Researcher: A methionine at the very tip of the target chain sits among several side chains of this nanobody. The target is a DUF2917 domain-containing protein from Alcaligenaceae.

Target sequence: MSFRLAGRSTMLLRRASGLRIVCHVGTLWVSEYRQPDDSVLHAGEAITVGSDRDVVLSGLPDAQVALIQVAGAP

Starting nanobody: QLQLVESGGGLVQAGGSMRLSCAASGSISNYAMGWHRQAPGKQRELVAAIVGDSELYDDSVKGRFTISRDNTKNTVYLQMNSLKVEDTAVYYCARQRYNGGRMYTYWGQGTQVTVSS

Folding the sequences together gives this model.
Amino acid sequence: MSFRLAGRSTMLLRRASGLRIVCHVGTLWVSEYRQPDDSVLHAGEAITVGSDRDVVLSGLPDAQVALIQVAGAP
Amino acid sequence: QLQLVESGGGLVQAGGSMRLSCAASGSISNYAMGWHRQAPGKQRELVAAIVGDSELYDDSVKGRFTISRDNTKNTVYLQMNSLKVEDTAVYYCARQRYNGGRMYTYWGQGTQVTVSS
């Protein structure tokens, strides 16, 4: 899934454990519910979500984002 | 090849509920599925998506809309509650796959949702 965040728009991501979040263009703010530290992804950077906590994605001010389901090995 | 057919749209009063369906002619289980909307004179915008078991929502619909899917029926749903006049748009189903740095997207033909005050 690929999409653009513009004008400081935000999206809520739910049940995302194991999902890879990729910032292709711009700067992306990633905030996990009840996590003390946020992540900031610059272009070409990615993070894998470590829990099913809710995640807020925000452009700073804009980002092109991809969500990639990583095929889990057993 | 792949066909996506949206249904369930129509006229509804503000505060009402509506459920959209998107029937796919092929498997959806290994694809990202999404709902986009386009109001007159505006760009098509992502509303909600489902990637595996993960759900993504635009801030304007969080807490009101719920995306779900039934892989055995190759169908994706959008439950829309507490509808507002600004939710008026054509709603499009999409299947997306990211492969090798490229995004591959298939679109349905859309279903009209009109919310009256």
């Amino acid at each position: 899934m690929s999409f653009r965040l513009a004008g400081r728009s935000t999206m809520l991501l739910r049940r995302a454990s194991g999902l890879r979040i990729v910032c292709h263009v711009g700067t992306l703010w990633v905030s996990e519910y009840r996590q003390p530290d946020d992540s900031v992804l610059h272009a070409g950077e990615a993070i894998t979500v470590g829990s099913d906590r809710d995640v807020v994605l925000s452009g700073l001010p804009d980002a092109q984002v991809a969500l990639i389901q990583v095929a889990g090995a057993p | 090849q792949l066909q996506l057919v949206e249904s369930g749209g129509g006229l509804v009063q503000a505060g009402g509920s509506m459920r959209l369906s998107c029937a796919a002619s092929g498997s959806i289980s290994n694809y990202a599925m999404g709902w986009h909307r386009q109001a007159p004179g505006k760009q098509r915008e992502l509303v909600a998506a489902i990637v595996g078991d993960s759900e993504l929502y635009d801030d304007s619909v969080k807490g009101r809309f719920t995306i779900s899917r039934d892989n055995t029926k190759n169908t994706v749903y959008l439950q829309m509650n507490s509808l507002k006049v600004e939710d008026t748009a054509v709603y499009y189903c999409a299947r997306q796959r990211y492969n090798g740095g490229r995004m591959y997207t298939y679109w349905g033909q859309g279903t009209q949702v009109t919310v009256s005050s």

Modeller: Every structure and effect here comes from a computer model's assessment of the interface, not from measurement. Numbering runs sequentially along each chain, with no antibody scheme.

Researcher: Binder L56, in CDR2, rests against target F3, M11, L13 and L67. Does L56H favour or disfavour binding?

Modeller: It strongly disfavours predicted binding, so the start remains the incumbent, our best design so far. No reliable complex emerges. A polar imidazole is probably a poor substitute for leucine in this hydrophobic patch.

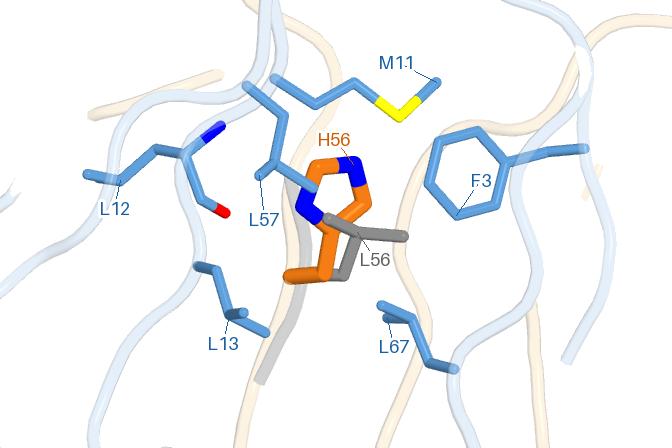
L56H overlaid on the incumbent's pose, with the old side chain gray, the new one orange, and target residues including F3, M11, L13 and L67 blue. Each close-up shows one of several predicted models, with close polar atoms joined by dashes; a bond that most other predictions lack is treated as absent in the text.

Researcher: Binder S54 hydrogen-bonds to the backbone of target R15 and touches A16. Binder Q96, in CDR3, touches target M1 and bonds to the S2 backbone. Do S54P and Q96R together cost us anything?

Modeller: Yes, much predicted binding is lost, and the incumbent stays. The binder's placement is uncertain. Proline may distort CDR2, or arginine may crowd the target's tip, but this design cannot separate them.

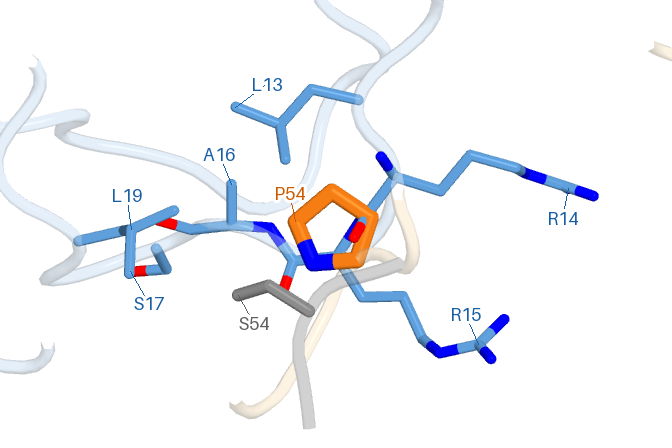
S54P overlaid on the incumbent's pose, near target R14, R15 and A16.

Researcher: How does S54Y alone, replacing that serine beside target R15 and A16, alter recognition?

Modeller: Predicted recognition worsens sharply, so serine stays. There is no trustworthy pose to inspect, though an aromatic ring may be too bulky so near the target's loop.

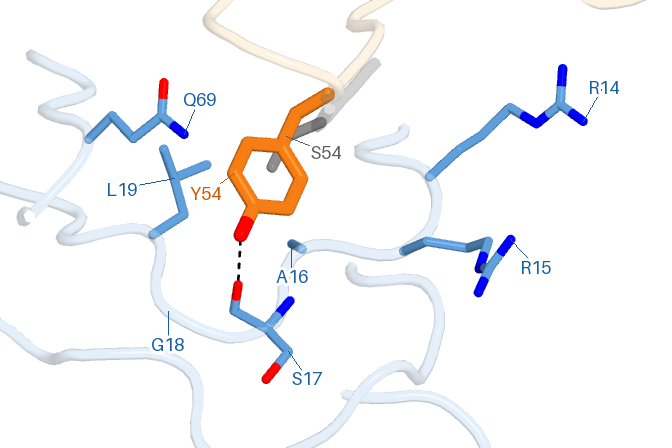
S54Y beside target R15, A16, S17 and L19.

Researcher: Binder A32, in CDR1, touches target M1. Is A32L something I'd regret ordering?

Modeller: Probably; modelled binding gets far worse, and we keep alanine. The complex is poorly defined. My inference is that leucine takes space the target's methionine needs.

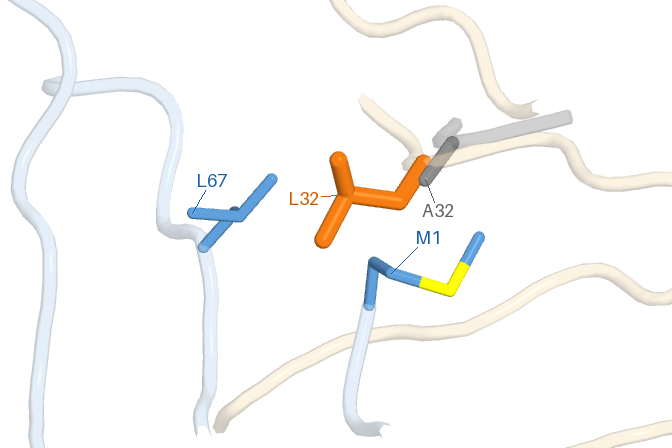
A32L with target M1 and L67.

Researcher: Binder V51, in CDR2, leans on target L19. Comment on whether V51W favours binding.

Modeller: It disfavours computed binding, leaving the incumbent in place. Tryptophan keeps target L19 and reaches M1 and L67. However, binder L56 loses target L67, binder S54 loses target A16, and binder D59 loses a hydrogen bond to target T10. The large ring seems to win its contacts by unsettling others.

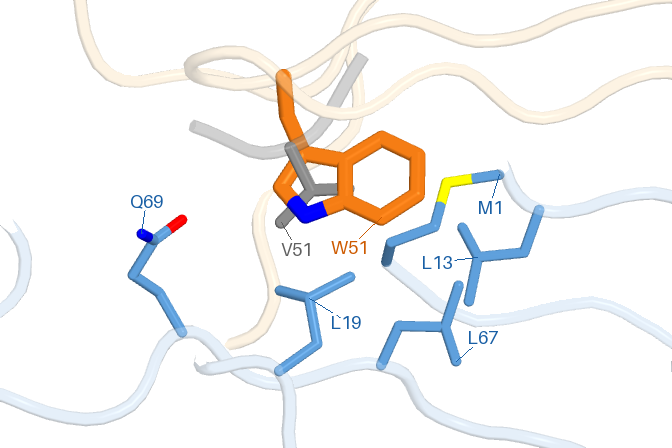
V51W among target M1, L19 and L67.

Researcher: Does Q96L cost anything, given that glutamine's contact with target M1 and its bond to the S2 backbone?

Modeller: Yes, the predicted loss is large, and the edit is dropped. No dependable pose appears. Leucine could in principle nestle against methionine, but its side chain cannot hydrogen-bond, and its branched shape may fit poorly.

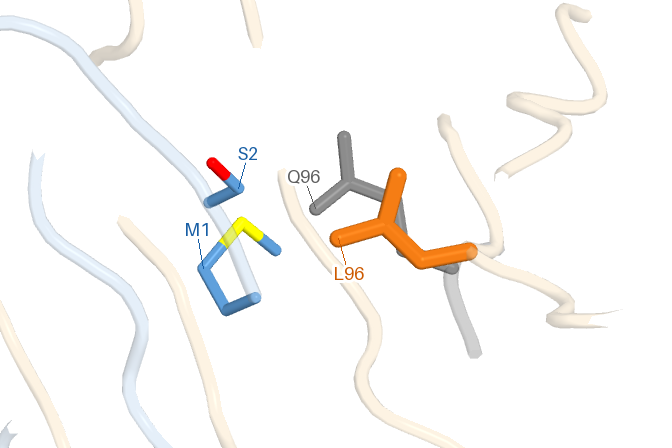
Q96L overlaid on the incumbent's pose, beside target M1 and S2.

Researcher: Binder Y98, in CDR3, lies against target H24, A66 and I68 and hydrogen-bonds to that histidine. How does Y98F alter recognition?

Modeller: Predicted recognition is about unchanged, and the incumbent stays. Phenylalanine has no consistent target contact, and binder D59 loses a hydrogen bond to target T10. That suggests the tyrosine's contacts contribute little here.

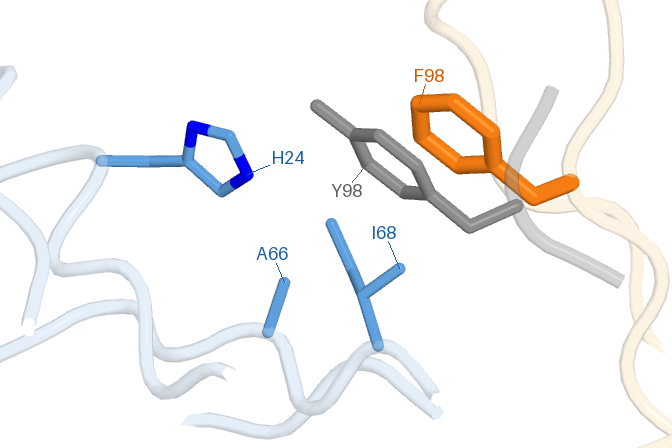
Y98F with target H24, A66 and I68.

Researcher: Binder D53, in CDR2, only grazes target R14 and R15. Would I regret ordering D53R?

Modeller: No, it improves predicted binding and becomes the incumbent. The arginine forms a salt bridge with target D52 and a hydrogen bond to the backbone of target R15, which apparently outweigh sitting near that residue's positive charge. Elsewhere, binder D58 gains contact with target M11, while binder D59 loses a hydrogen bond to target T10.

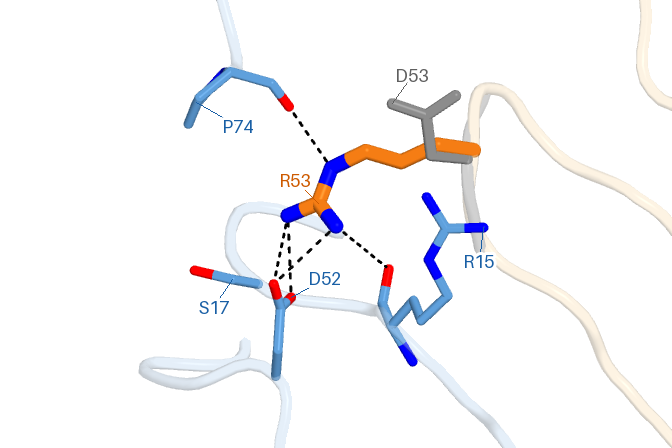
D53R with target R15, S17, D52 and P74.

Researcher: With D53R carried forward, binder Q96 still meets target M1 and S2. Does Q96R by itself favour or disfavour binding?

Modeller: It heavily disfavours modelled binding, so glutamine stays. The binder finds no convincing position. Arginine may be too long for this spot, and its charge may be unwelcome near the target's amino terminus.

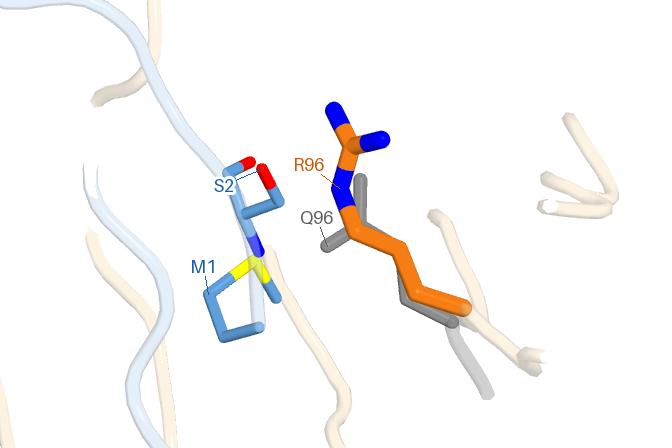
Q96R overlaid on the incumbent's pose, near target M1 and S2.

Researcher: Binder E55 pairs backbones with target R14 and forms a salt bridge with R15, while binder S54 meets target R15 and A16. Is there a cost to S54I with E55Y?

Modeller: Yes, expected binding falls steeply, and neither edit is kept. The pose is unreliable. Tyrosine cannot form the salt bridge and isoleucine may crowd the target's loop; either or both could be responsible.

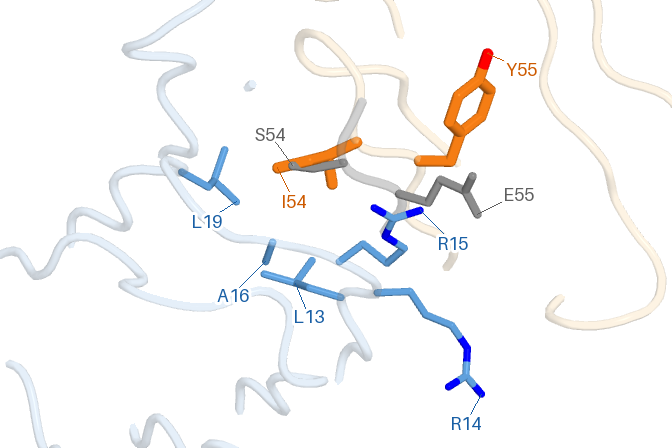
S54I and E55Y near target R14, R15 and A16.

Researcher: Binder R53 engages target D52 and R15. Binder Y57 pairs backbones with target L12 and rests on R14. How do R53I and Y57V together alter recognition?

Modeller: Predicted recognition worsens, so the incumbent holds. Isoleucine merely brushes target R15. Valine preserves the backbone pairing but leans on target L12 instead of R14. Losing the salt bridge is a plausible cause, though the missing aromatic ring could also matter.

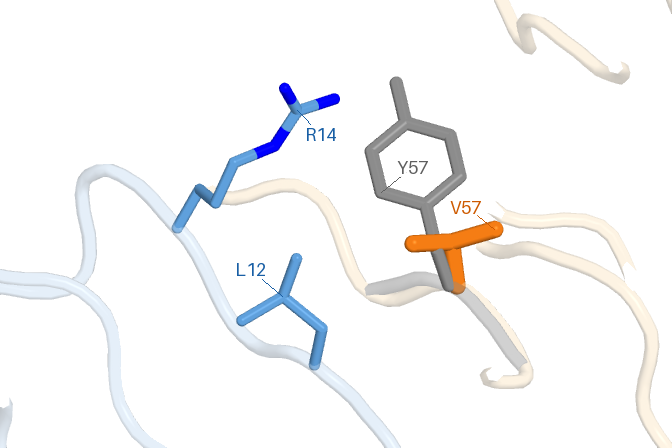
Y57V with target L12 and R14.

Researcher: Binder A49, in CDR2, also touches target M1. Is A49V an order I'd regret?

Modeller: Probably; computed binding gets much worse, so alanine remains. No credible complex forms in the model. Even two extra methyl groups may be more than the space around the methionine allows.

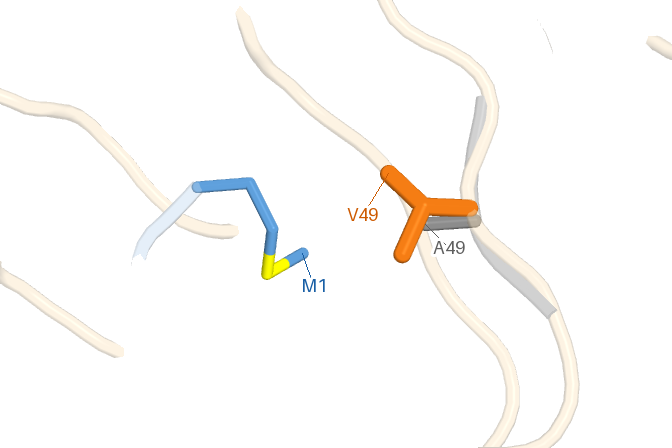
A49V beside target M1.

Researcher: Binder A32 still touches target M1 in the D53R incumbent. Does A32L favour or disfavour binding in this background?

Modeller: It strongly disfavours predicted binding here too, and is set aside. This time there is a pose to read: leucine touches target M1, but binder A49 no longer does. That fits a larger side chain pushing the methionine out of its seat.

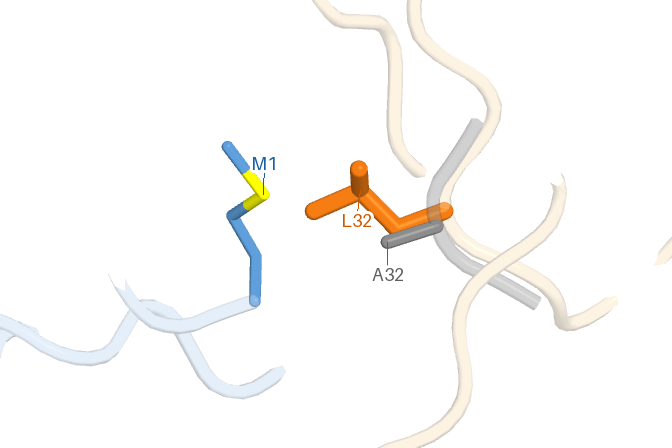
A32L beside target M1.

Researcher: Binder E55 holds target R14 and R15, and binder Q96 holds target M1 and S2. Do E55W and Q96H together cost us binding?

Modeller: Yes, a great deal in the prediction, and the incumbent stands. Tryptophan keeps the backbone pairing and lies against both target arginines, without a salt bridge. Histidine touches target M1 but lacks the bond to S2. Binder A32, S54 and Y57 also lose their packing against target M1, A16 and R14, respectively. Rings seem poor replacements for these polar groups, though neither edit is isolated.

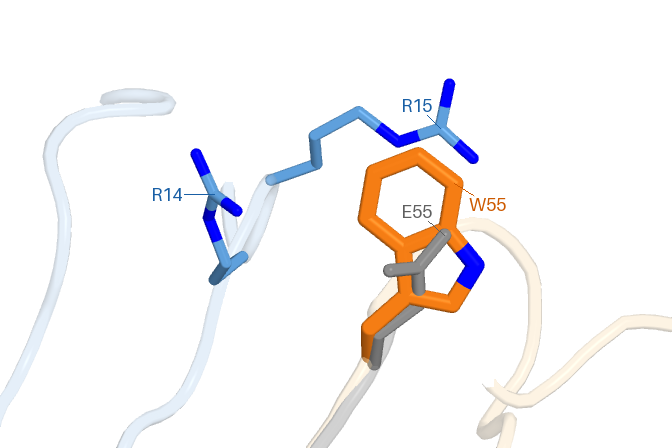
E55W with target R14 and R15.

Researcher: Binder M103, in CDR3, sits against target M1 and S2. How does M103D alter recognition?

Modeller: Predicted recognition improves greatly, and M103D joins D53R in the incumbent. Aspartate touches target S2 and hydrogen-bonds to both its backbone and its side chain. Binder Y98 gains contact with target M1, S2 and A66, while binder Q96 loses its bond to target S2 and binder D58 loses its packing on target M11. A carboxylate probably suits the serine's hydrogen-bond donors better than methionine does.

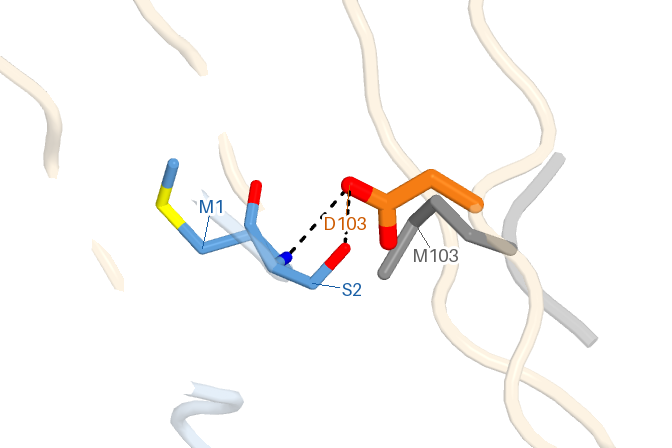
M103D with target M1 and S2.

Researcher: Binder Y98 now touches target M1, S2, H24, A66 and I68, and binder S54 still meets target R15 and A16. Would I regret ordering S54A with Y98S?

Modeller: No, modelled binding improves, and both edits enter the incumbent. Alanine keeps target A16 but gives up the bond to R15. Binder S98 bonds to target Q69, both backbone to backbone and through a side chain, and binder R97 gains a backbone pairing with target M1. Removing the ring may let CDR3 settle differently, but the gain belongs to the pair.

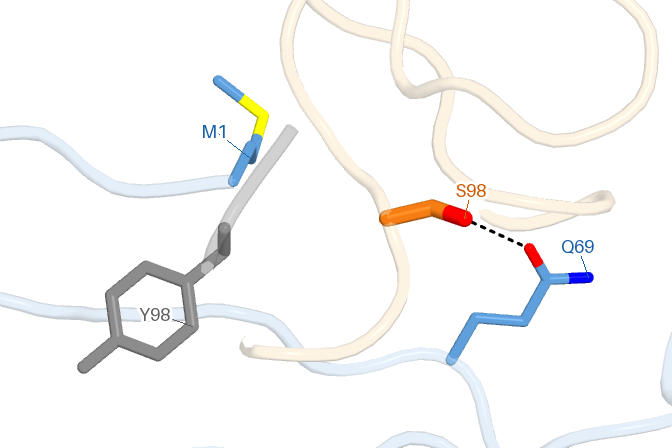
Y98S near target M1 and Q69, with the previous binder overlaid on the new pose.

Researcher: Binder D58 now only skims target T10 and M11. Comment on whether D58S favours or disfavours binding.

Modeller: It does neither in the prediction, so the incumbent stays. Serine skims the same residues, and binder D59 loses its packing against target T10. The side chain at binder position 58 probably contributes little.

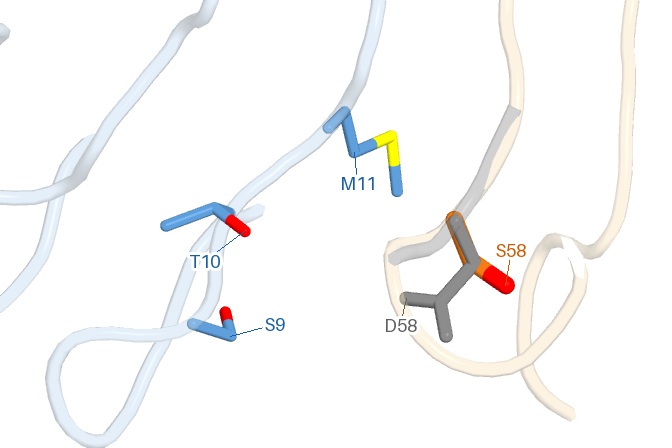
D58S near target S9, T10 and M11.

Researcher: Binder G52, in CDR2, makes only glancing contact with target Q69 and P74. Does G52P cost us anything?

Modeller: Yes, predicted binding drops sharply, and glycine stays. Proline rests against target Q69, which doesn't explain the loss. The loop may need a backbone shape that glycine allows and proline forbids.

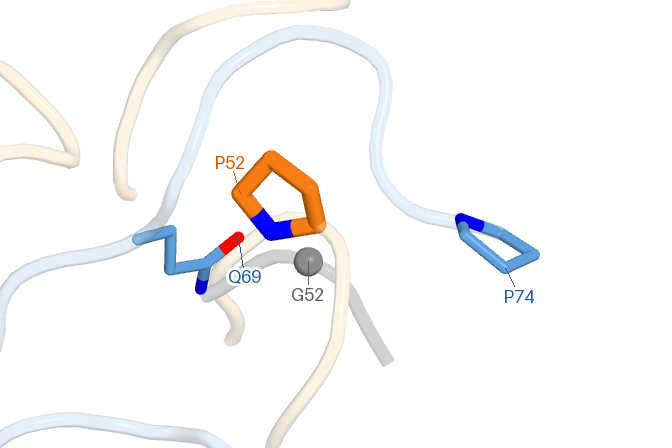
G52P with target Q69 and P74.

Researcher: Which design ranks highest overall?

Modeller: The one carrying D53R, S54A, Y98S and M103D. Its predicted binding is far better than the start's, and its interface is confidently modelled.

Its sequence: QLQLVESGGGLVQAGGSMRLSCAASGSISNYAMGWHRQAPGKQRELVAAIVGRAELYDDSVKGRFTISRDNTKNTVYLQMNSLKVEDTAVYYCARQRSNGGRDYTYWGQGTQVTVSS

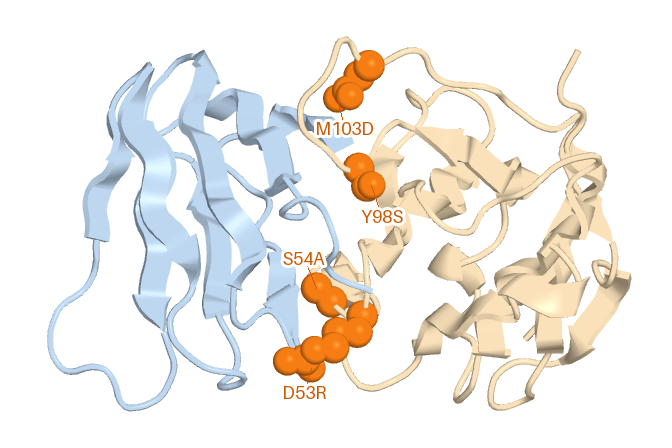
The whole final complex, with the target pale blue, the binder pale orange, and side chains that differ from the start as orange spheres.

Researcher: So what does this target want from a binder?

Modeller: The predictions favour a snug seat for target M1, lined by small binder A32 and A49 together with L46, V51 and Q96. Beside it, they favour aspartate at binder 103, accepting hydrogen bonds from target S2.

They also favour backbone pairing of binder E55, Y57 and D59 with target R14, L12 and T10, respectively. Alongside that, binder L46 and L56 supply hydrophobic side chains for the patch around target F3 and M11. Charges are matched, binder E55 to target R15 and binder R53 to target D52. Small residues at binder 54 and 98 are favoured as a pair, with CDR3 making backbone bonds to target M1 and Q69.

On the binder, the predictions argue against extra bulk at 32, 49, 51 and 54, histidine at 56, proline at 52, and leucine or arginine at 96. Aromatics at 55 are suspect, though they appear only alongside other edits. Overall, the model favours close fit and well-placed polar groups over larger side chains that simply touch more of the target.